Changing a nanobody against a Streptomyces NTF2 family protein

The starting design was a 112-residue nanobody (VHH) that lay across the β-strands of its target, a nuclear transport factor 2 family protein from the Streptomyces griseus group. All structures and outcomes here were computed, and no affinity was measured.

Target sequence: MDPEVAPDTEPAPSLAELAARLVALTARVTELEDELAVRRLIASYGPAVDSGDAAAAGALWTQDAVYDMDVGVLHGSAGISNMVLGTTHQEIIGGGSAHNIGPALIEVEGGRATAVTYSQIFRGDGDSGFYVWRIAANRWELVRNESGWRIAGRLTRLLDGREEAREILGGAVR

Starting nanobody: EVQLVESGGGLVQAGGSLRLSCVASGIGGNEPAQAWYRQPPGNERDWVATIITKTYSTADSVKGRFTVSRDNAKNTLYLQMNSLEPEDTATYYCWDINHSIWGQGTLVTVSS

Here is the predicted structure of the unmutated complex.
């Protein structure tokens, strides 16, 4: 093709312009792939803890992660694994449970992401069916490392009328 | 480039107070996630406190004595330490959760 015969209406892009467009397109594709990976990671929490797979649940988190809940703080992948193995969690899943995570509002910047979700814990009620035990707002801090995306932080607060939980939700829409 | 710089450490008698600061640069001021850790002499690094957005929690061993706050305009994380005990003697580090960056630490020595 002869670049000296450019169309009257739109000149052909230079090699530099094409390289810049490729860089921009690659960055956009990477951002989309990262958002999908973060979405999958967040969605994996419920299945991992409800299946009672302590190793799988812990593996979602970084070694130094912090999970800050109304009832206490769990530390790292080991803290999550120990929670799953603990008597309280085993009784919850033994009676039937679902840790449901709602759709995530995700922001990705490089190898880091933040997210906000609703969550619900449904529990079995014997022959009476199931009930909603807890409703919460969640702020997630996520990082990409050599092994992929991992949860580095999670702040969960019950939607029980206190402002803390509403502030988590409001941050996502501002 | 993200950097964290702690300050405010020093020698204090038991029962005293100190306020540690951690100034962040290269991080935006909105809704950071940061933590305080401490490393007692000859021991591993222990979690002290975490702040995510505006909400903080502390380790049980310092609950009621230590508080956490943040000045987003100055990009500065604070640890207010009251009723200090000799067991609080440690190098205190701030850590940014999603950047995985540590500060260099500030030494706190609490004498009997």
């Amino acid at each position: 093709m002869d670049p000296e015969v450019a169309p009257d209406t739109e000149p052909a892009p230079s090699l530099a312009e094409l390289a810049a467009r490729l860089v921009a397109l690659t960055a956009r594709v990477t951002e989309l792939e990262d958002e999908l990976a973060v979405r999958r990671l967040i969605a994996s929490y419920g299945p991992a803890v409800d299946s009672g797979d302590a190793a799988a649940a812990g593996a979602l988190w970084t070694q130094d992660a912090v999970y800050d809940m109304d009832v206490g703080v769990l530390h790292g992948s080991a803290g999550i694994s120990n929670m799953v193995l603990g008597t309280t969690h085993q009784e919850i899943i033994g009676g039937g449970s679902a840790h449901n995570i709602g759709p995530a509002l995700i922001e990705v910047e490089g190898g880091r992401a933040t997210a906000v979700t609703y969550s619900q814990i449904f529990r079995g009620d014997g022959d009476s069916g199931f009930y909603v035990w807890r409703i919460a707002a969640n702020r997630w801090e996520l990082v990409r490392n050599e092994s992929g995306w991992r949860i580095a932080g999670r702040l969960t607060r019950l939607l029980d009328g206190r402002e803390e939980a509403r502030e988590i939700l409001g941050g996502a829409v501002r | 480039e993200v950097q964290l710089v702690e300050s405010g450490g020093g020698l204090v008698q038991a029962g005293g107070s100190l306020r540690l600061s951690c100034v962040a640069s290269g991080i935006g001021g909105n809704e950071p996630a940061q933590a305080w850790y401490r490393q007692p002499p000859g021991n591993e690094r222990d979690w002290v406190a975490t702040i995510i957005t505006k909400t903080y929690s502390t380790a049980d061993s310092v609950k009621g004595r230590f508080t956490v706050s943040r000045d987003n305009a100055k990009n500065t994380l604070y640890l207010q330490m009251n009723s200090l005990e000799p067991e609080d003697t440690a190098t205190y580090y701030c850590w940014d959760i999603n950047h995985s960056i540590w500060g260099q630490g500030t030494l706190v020595t609490v004498s009997s």

Numbering runs sequentially along each chain, without an antibody scheme. In CDR1, E31 formed a salt bridge with target R139, and A33 touched target E141. In CDR2, T50, I52, T53 and T55 covered target V66, R139 and L155, while S57 hydrogen-bonded to target D68. CDR3 reached target D64, R112, E141 and A152, and framework W47 rested on target V73 and H75. Each mutant was made from the running best, initially this design.

1. Under I52W in CDR2, predicted affinity fell steeply. Isoleucine had rested against target R139 and L155, but the mutant could not be placed reliably. The large indole may not have fitted the loop as it stood, and the change was dropped.

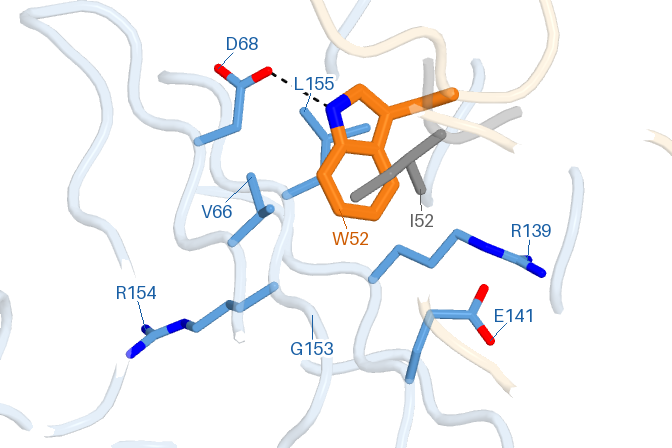
I52W near target R139, E141 and L155, with the old side chain gray, the new one orange and target residues blue. In every panel, a dashed line is a polar contact in that particular model; some don't hold up in repeat predictions, and the text doesn't count them.

2. After A33F in CDR1 and T55V in CDR2, the binder was predicted to bind far more loosely. A33 had touched target E141, and T55 had touched target L155. Both replacements were more hydrophobic, but with no dependable pose, neither could be singled out as the cause.

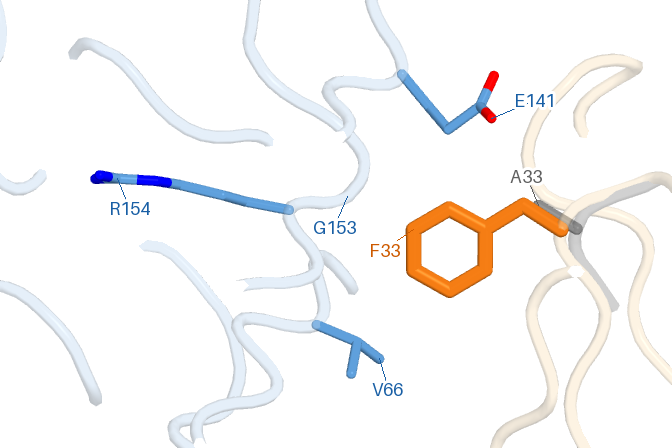
A33F near target V66, E141 and G153.

3. The model suggested that S57N in CDR2 and N98S in CDR3 hindered recognition of the target. N57 kept the hydrogen bond to target D68 and added contact with target V73. The shorter S98 still bonded to target E141 but no longer lay against target R112. These exchanges did not reveal which change was costly, and the starting design stayed.

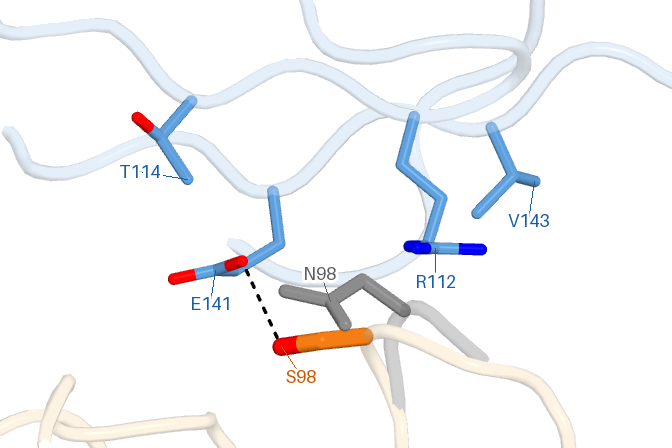
N98S near target R112, E141 and V143.

4. The variant with T53K and S57G in CDR2 and N98T in CDR3 fell far short of the running best in predicted binding. The original residues had contacted target R139, D68, R112 and E141, and the mutant found no convincing placement. Glycine removed the hydroxyl available to target D68 and may have loosened the loop, although its effect was not isolated.

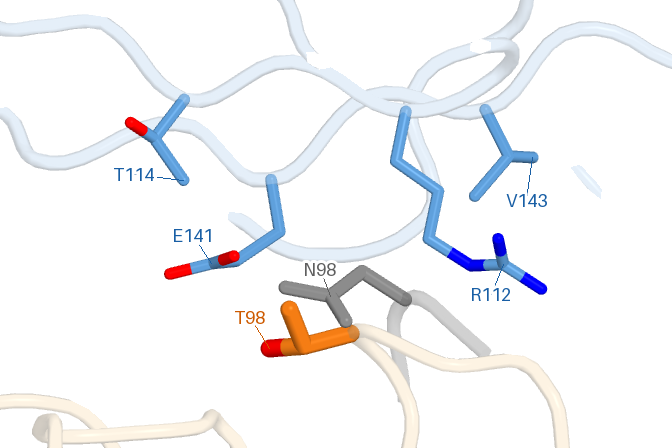
N98T laid onto the earlier design's pose, near target R112, T114 and E141.

5. Under I52W, T53R and T55V, all in CDR2, predicted affinity rose. W52 kept contact with target R139 and reached E167 and I168 on a target helix. R53 left target R139 to form a salt bridge with target E167. V55 shifted from target L155 to target R157, E164, E167 and I168. Binder Y56 gained a backbone hydrogen bond to target R157 and binder I97 met target E141, while binder T50 lost its hold on target V66.

I52W and T55V had each appeared in a losing mutant, so their value apparently depended on their neighbours. The three changes plausibly worked together to engage the helix, and all were carried forward.

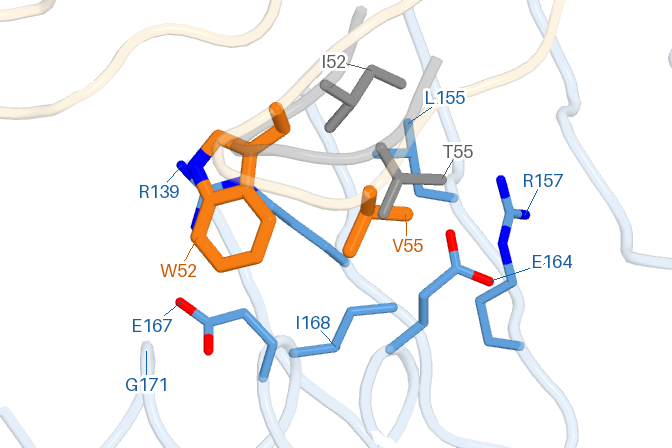
I52W and T55V near target R139, L155, R157, E164, E167 and I168.

6. After K54S and S57G in CDR2 and N98D in CDR3, the expected binding was much weaker, and no credible pose emerged. K54 had formed a salt bridge with target E163, and S57 had hydrogen-bonded to target D68 and R157. Both of those side chains were cut back, while D98 would have brought negative charge beside target E141. Any of these could have contributed.

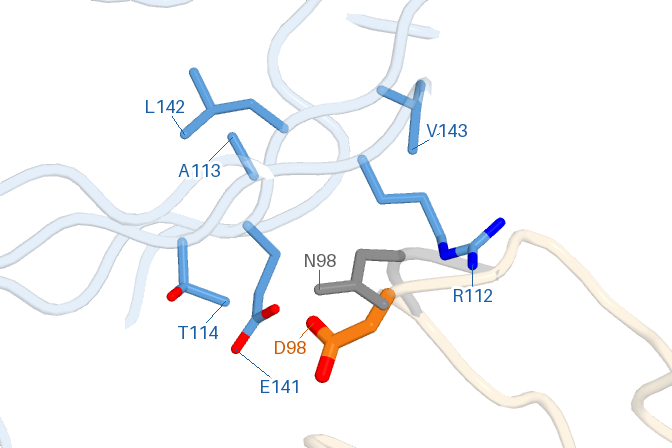
N98D laid onto the earlier design's pose, near target R112 and E141.

7. The model suggested that T50Y and R53K in CDR2, with N98W in CDR3, severely hindered recognition. Y50 pressed on target V66, D68 and L155, which threonine had only grazed. W98 spread across target R112, A113, T114 and E141 but lost the hydrogen bond to E141. K53 gave up the salt bridge with target E167, and binder A33 and V55 lost contact with target E141 and I168, respectively. The added bulk apparently could not replace these interactions.

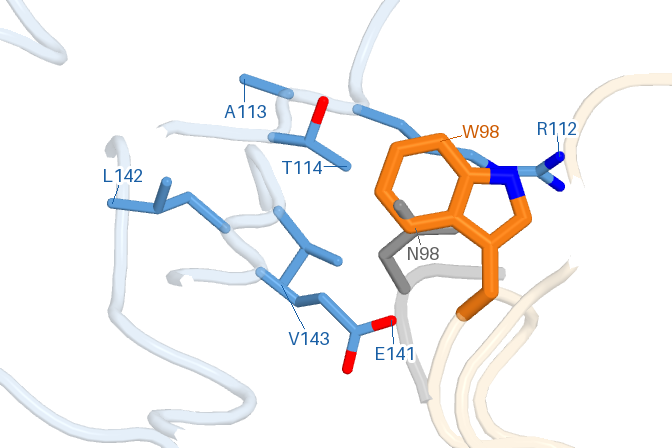
N98W near target R112, A113, T114 and E141.

8. The variant with I97F and N98Y in CDR3 greatly underperformed the running best in predicted binding. I97 had sat against target E141 and A152, and N98 against target R112 and E141. Two adjacent rings may have crowded this stretch of sheet, but the pose was too uncertain to tell.

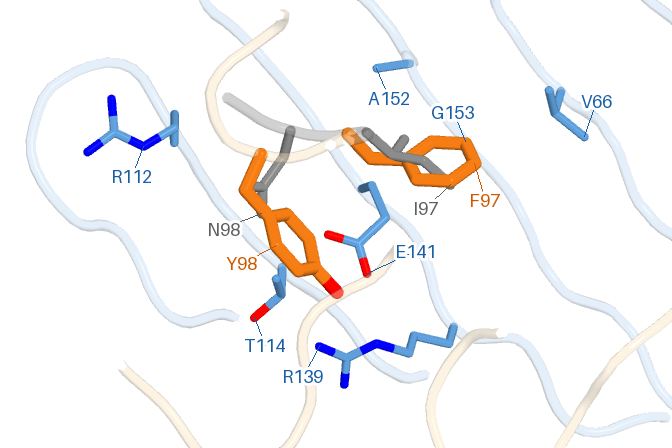
I97F and N98Y laid onto the earlier design's pose, near target V66, R112, E141 and A152.

9. Under N98S and H99Y in CDR3, predicted affinity moved upward. S98 only brushed target R112, E141 and V143, giving up asparagine's hydrogen bond to E141. Y99, like the histidine, lay against target R112 and hydrogen-bonded to it, while binder V55 lost contact with target I168. The contacts did not explain the gain, though a tyrosine ring can stack well on arginine. Both changes were kept.

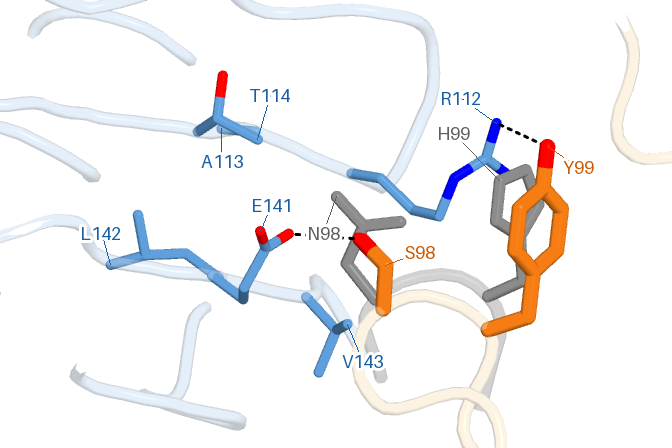
N98S and H99Y near target R112, E141 and V143.

10. After S57R in CDR2 and I97Y in CDR3, the binder was expected to bind far more loosely, and its position became uncertain. Serine had bonded to target D68 and R157. Arginine could in principle pair with that aspartate, but it would also bring length and positive charge near R157. Tyrosine meanwhile added bulk where isoleucine had met target E141 and A152.

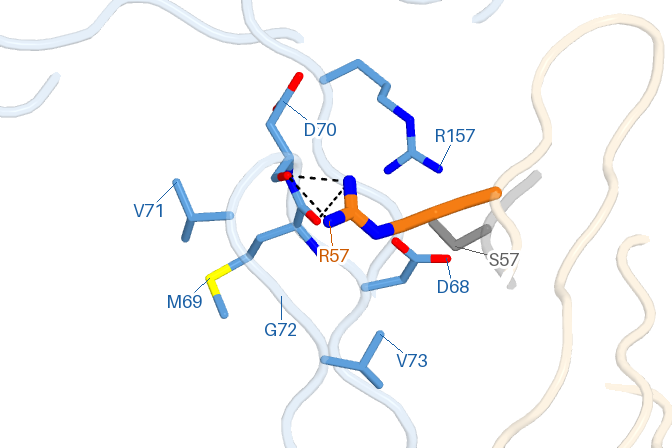
S57R near target D68, V73 and R157.

11. The model suggested that Y56E and S57D in CDR2, with Y99Q in CDR3, strongly impaired recognition. Y56 had made backbone hydrogen bonds to target R157 and E164, S57 had bonded to target D68 and R157, and Y99 had held target R112. No trustworthy pose remained. The new carboxylates may have been repelled by the nearby target acids, and glutamine offered R112 no ring.

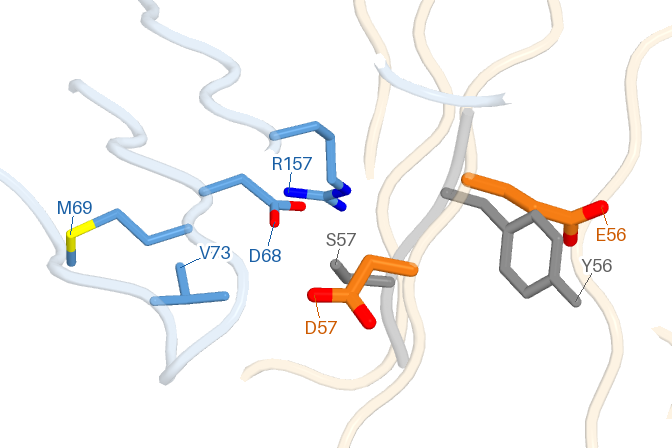
Y56E and S57D near target D68, V73 and R157.

12. The variant with Y56L in CDR2 and I97L in CDR3 trailed the running best by a wide margin in predicted binding. L56 lost the backbone bonds and scarcely reached target R157, while L97 moved from target E141 and A152 to V66. Binder W52 let go of target R139, and binder K54 and V55 let go of target E167. Since leucine has the same backbone groups as tyrosine, the losses suggested that CDR2 had shifted.

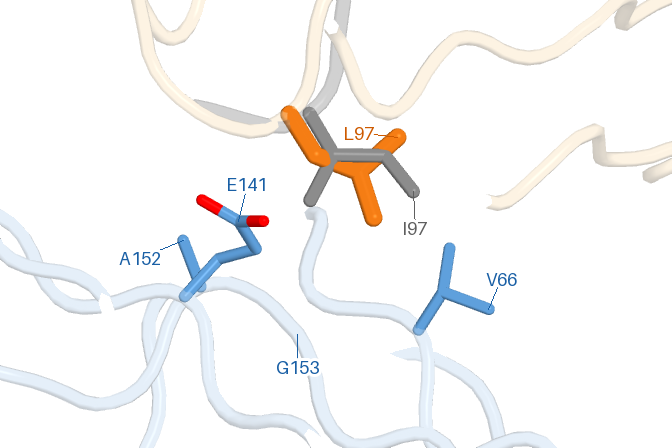
I97L near target V66, E141 and A152.

13. Under I97V and Y99H in CDR3, predicted affinity dropped sharply. The shorter V97 kept target E141 but lost target A152. H99 still lay against target R112, without the hydrogen bond. Both changes thinned the interface, and their shares of the loss could not be separated.

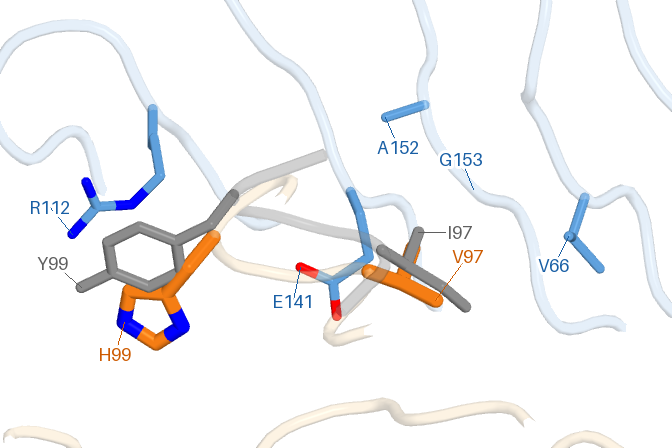
I97V and Y99H near target R112, E141 and A152.

14. After Y99E in CDR3, the binder was predicted to bind more loosely. Glutamate formed a salt bridge with target R112 in place of tyrosine's packing and hydrogen bond. This single change suggested that covering the arginine was worth more than pairing with its charge, perhaps because burying a carboxylate costs hydration.

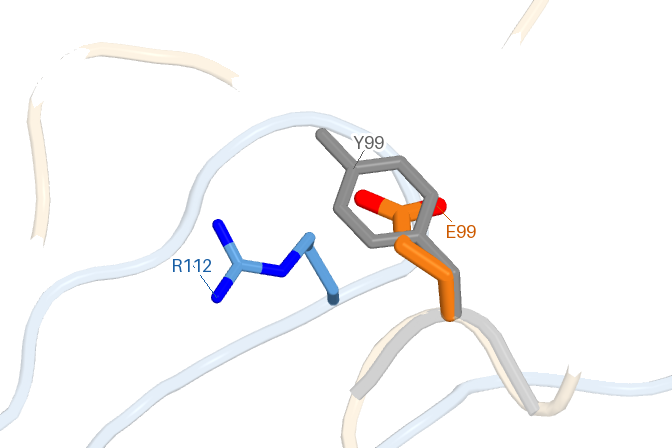
Y99E beside target R112.

15. The model suggested that W52Q in CDR2 greatly hindered recognition. Tryptophan had spanned target R139 and L155 on the sheet and E167 and I168 on the helix. With glutamine, the binder had no reliable placement, probably because a slim polar chain could not fill that space.

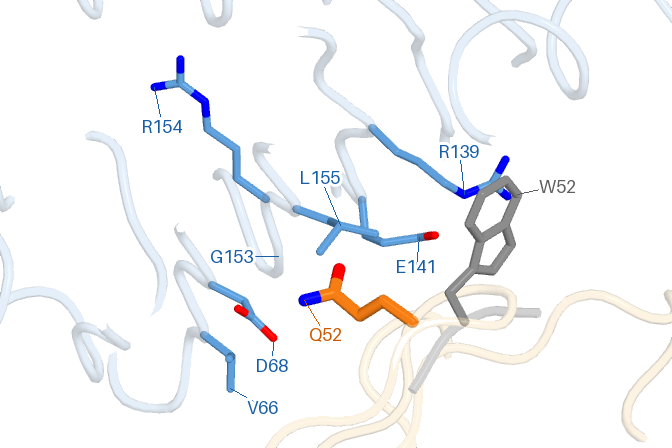
W52Q near target R139, E141 and L155.

16. The variant with W52Y in CDR2 fell far behind the running best in predicted binding. Tyrosine retained target R139, L155 and I168 and even hydrogen-bonded to R139. It lost target E167, however, and binder Y99 lost its hydrogen bond to target R112. With this CDR2, the full breadth of the indole seemed to matter.

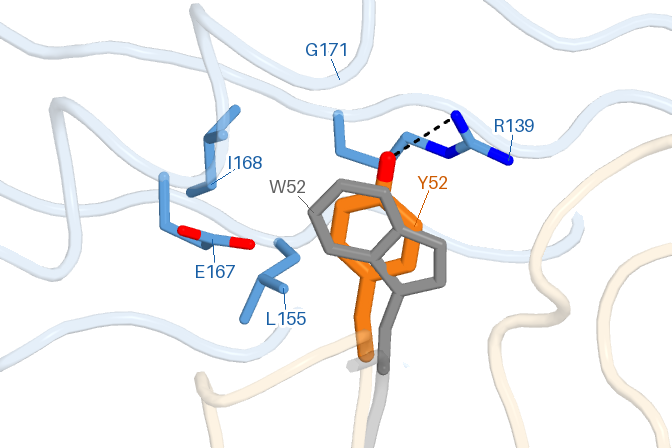
W52Y near target R139, L155, E167 and I168.

17. Under A33F in CDR1, predicted affinity increased. Alanine had touched only target E141, whereas phenylalanine also covered target G153 and L155. Glycine lacks a side chain and plausibly left room for the ring. Binder T50 gained a hydrogen bond to target D68, and binder K54 lost contact with target E167. A33F had been part of a losing pair in mutant 2, so its benefit may have depended on the intervening changes. It was kept.

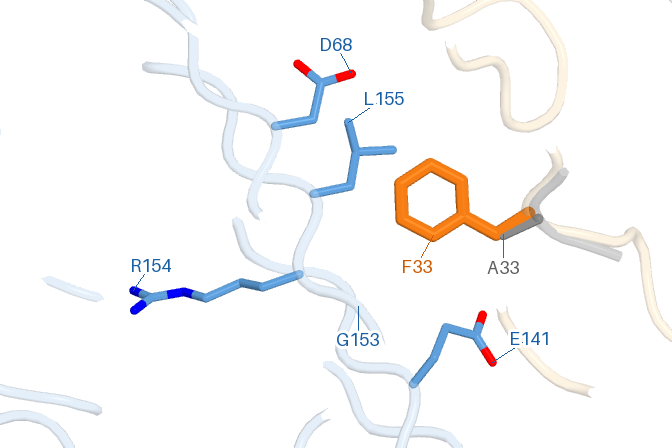
A33F near target E141, G153 and L155.

Mutant 17 was the best design overall, carrying A33F, I52W, T53R, T55V, N98S and H99Y. Its predicted binding was far better than that of the start, and its interface was modelled with confidence.

Final nanobody: EVQLVESGGGLVQAGGSLRLSCVASGIGGNEPFQAWYRQPPGNERDWVATIWRKVYSTADSVKGRFTVSRDNAKNTLYLQMNSLEPEDTATYYCWDISYSIWGQGTLVTVSS

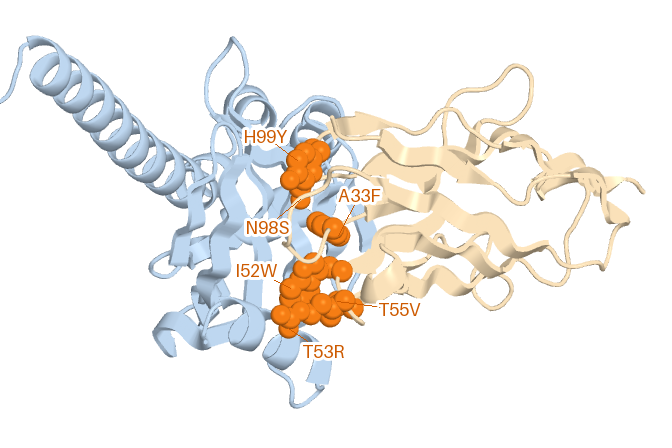
The final complex, with the target pale blue, the binder pale orange and side chains that differ from the start as orange spheres.

The predictions favored a binder that held both the target's sheet and the adjoining helix. At binder position 52, they favored tryptophan spanning target R139, L155, E167 and I168, when accompanied by R53 pairing with target E167 and a small hydrophobic V55. In that setting, phenylalanine at 33 was favored over target G153 and L155, and tyrosine at 99 against target R112.

The best model also used small hydroxyl side chains for hydrogen bonds: T50 and S57 to target D68, S57 to target R157, and S98 to target E141. Binder Y56 bonded through its backbone to target R157, and I97 sat against target V66 and E141. Binder W47 and W95, never varied, rested on target V73 and H75 and on target D64, respectively.

The predictions disfavored glutamine or tyrosine in place of W52, and glutamate in place of Y99. Every mutant that replaced Y56, S57 or I97, or put a ring at 98, also lost, though always with other changes present. Finally, they favored retesting a rejected change once its surroundings had altered.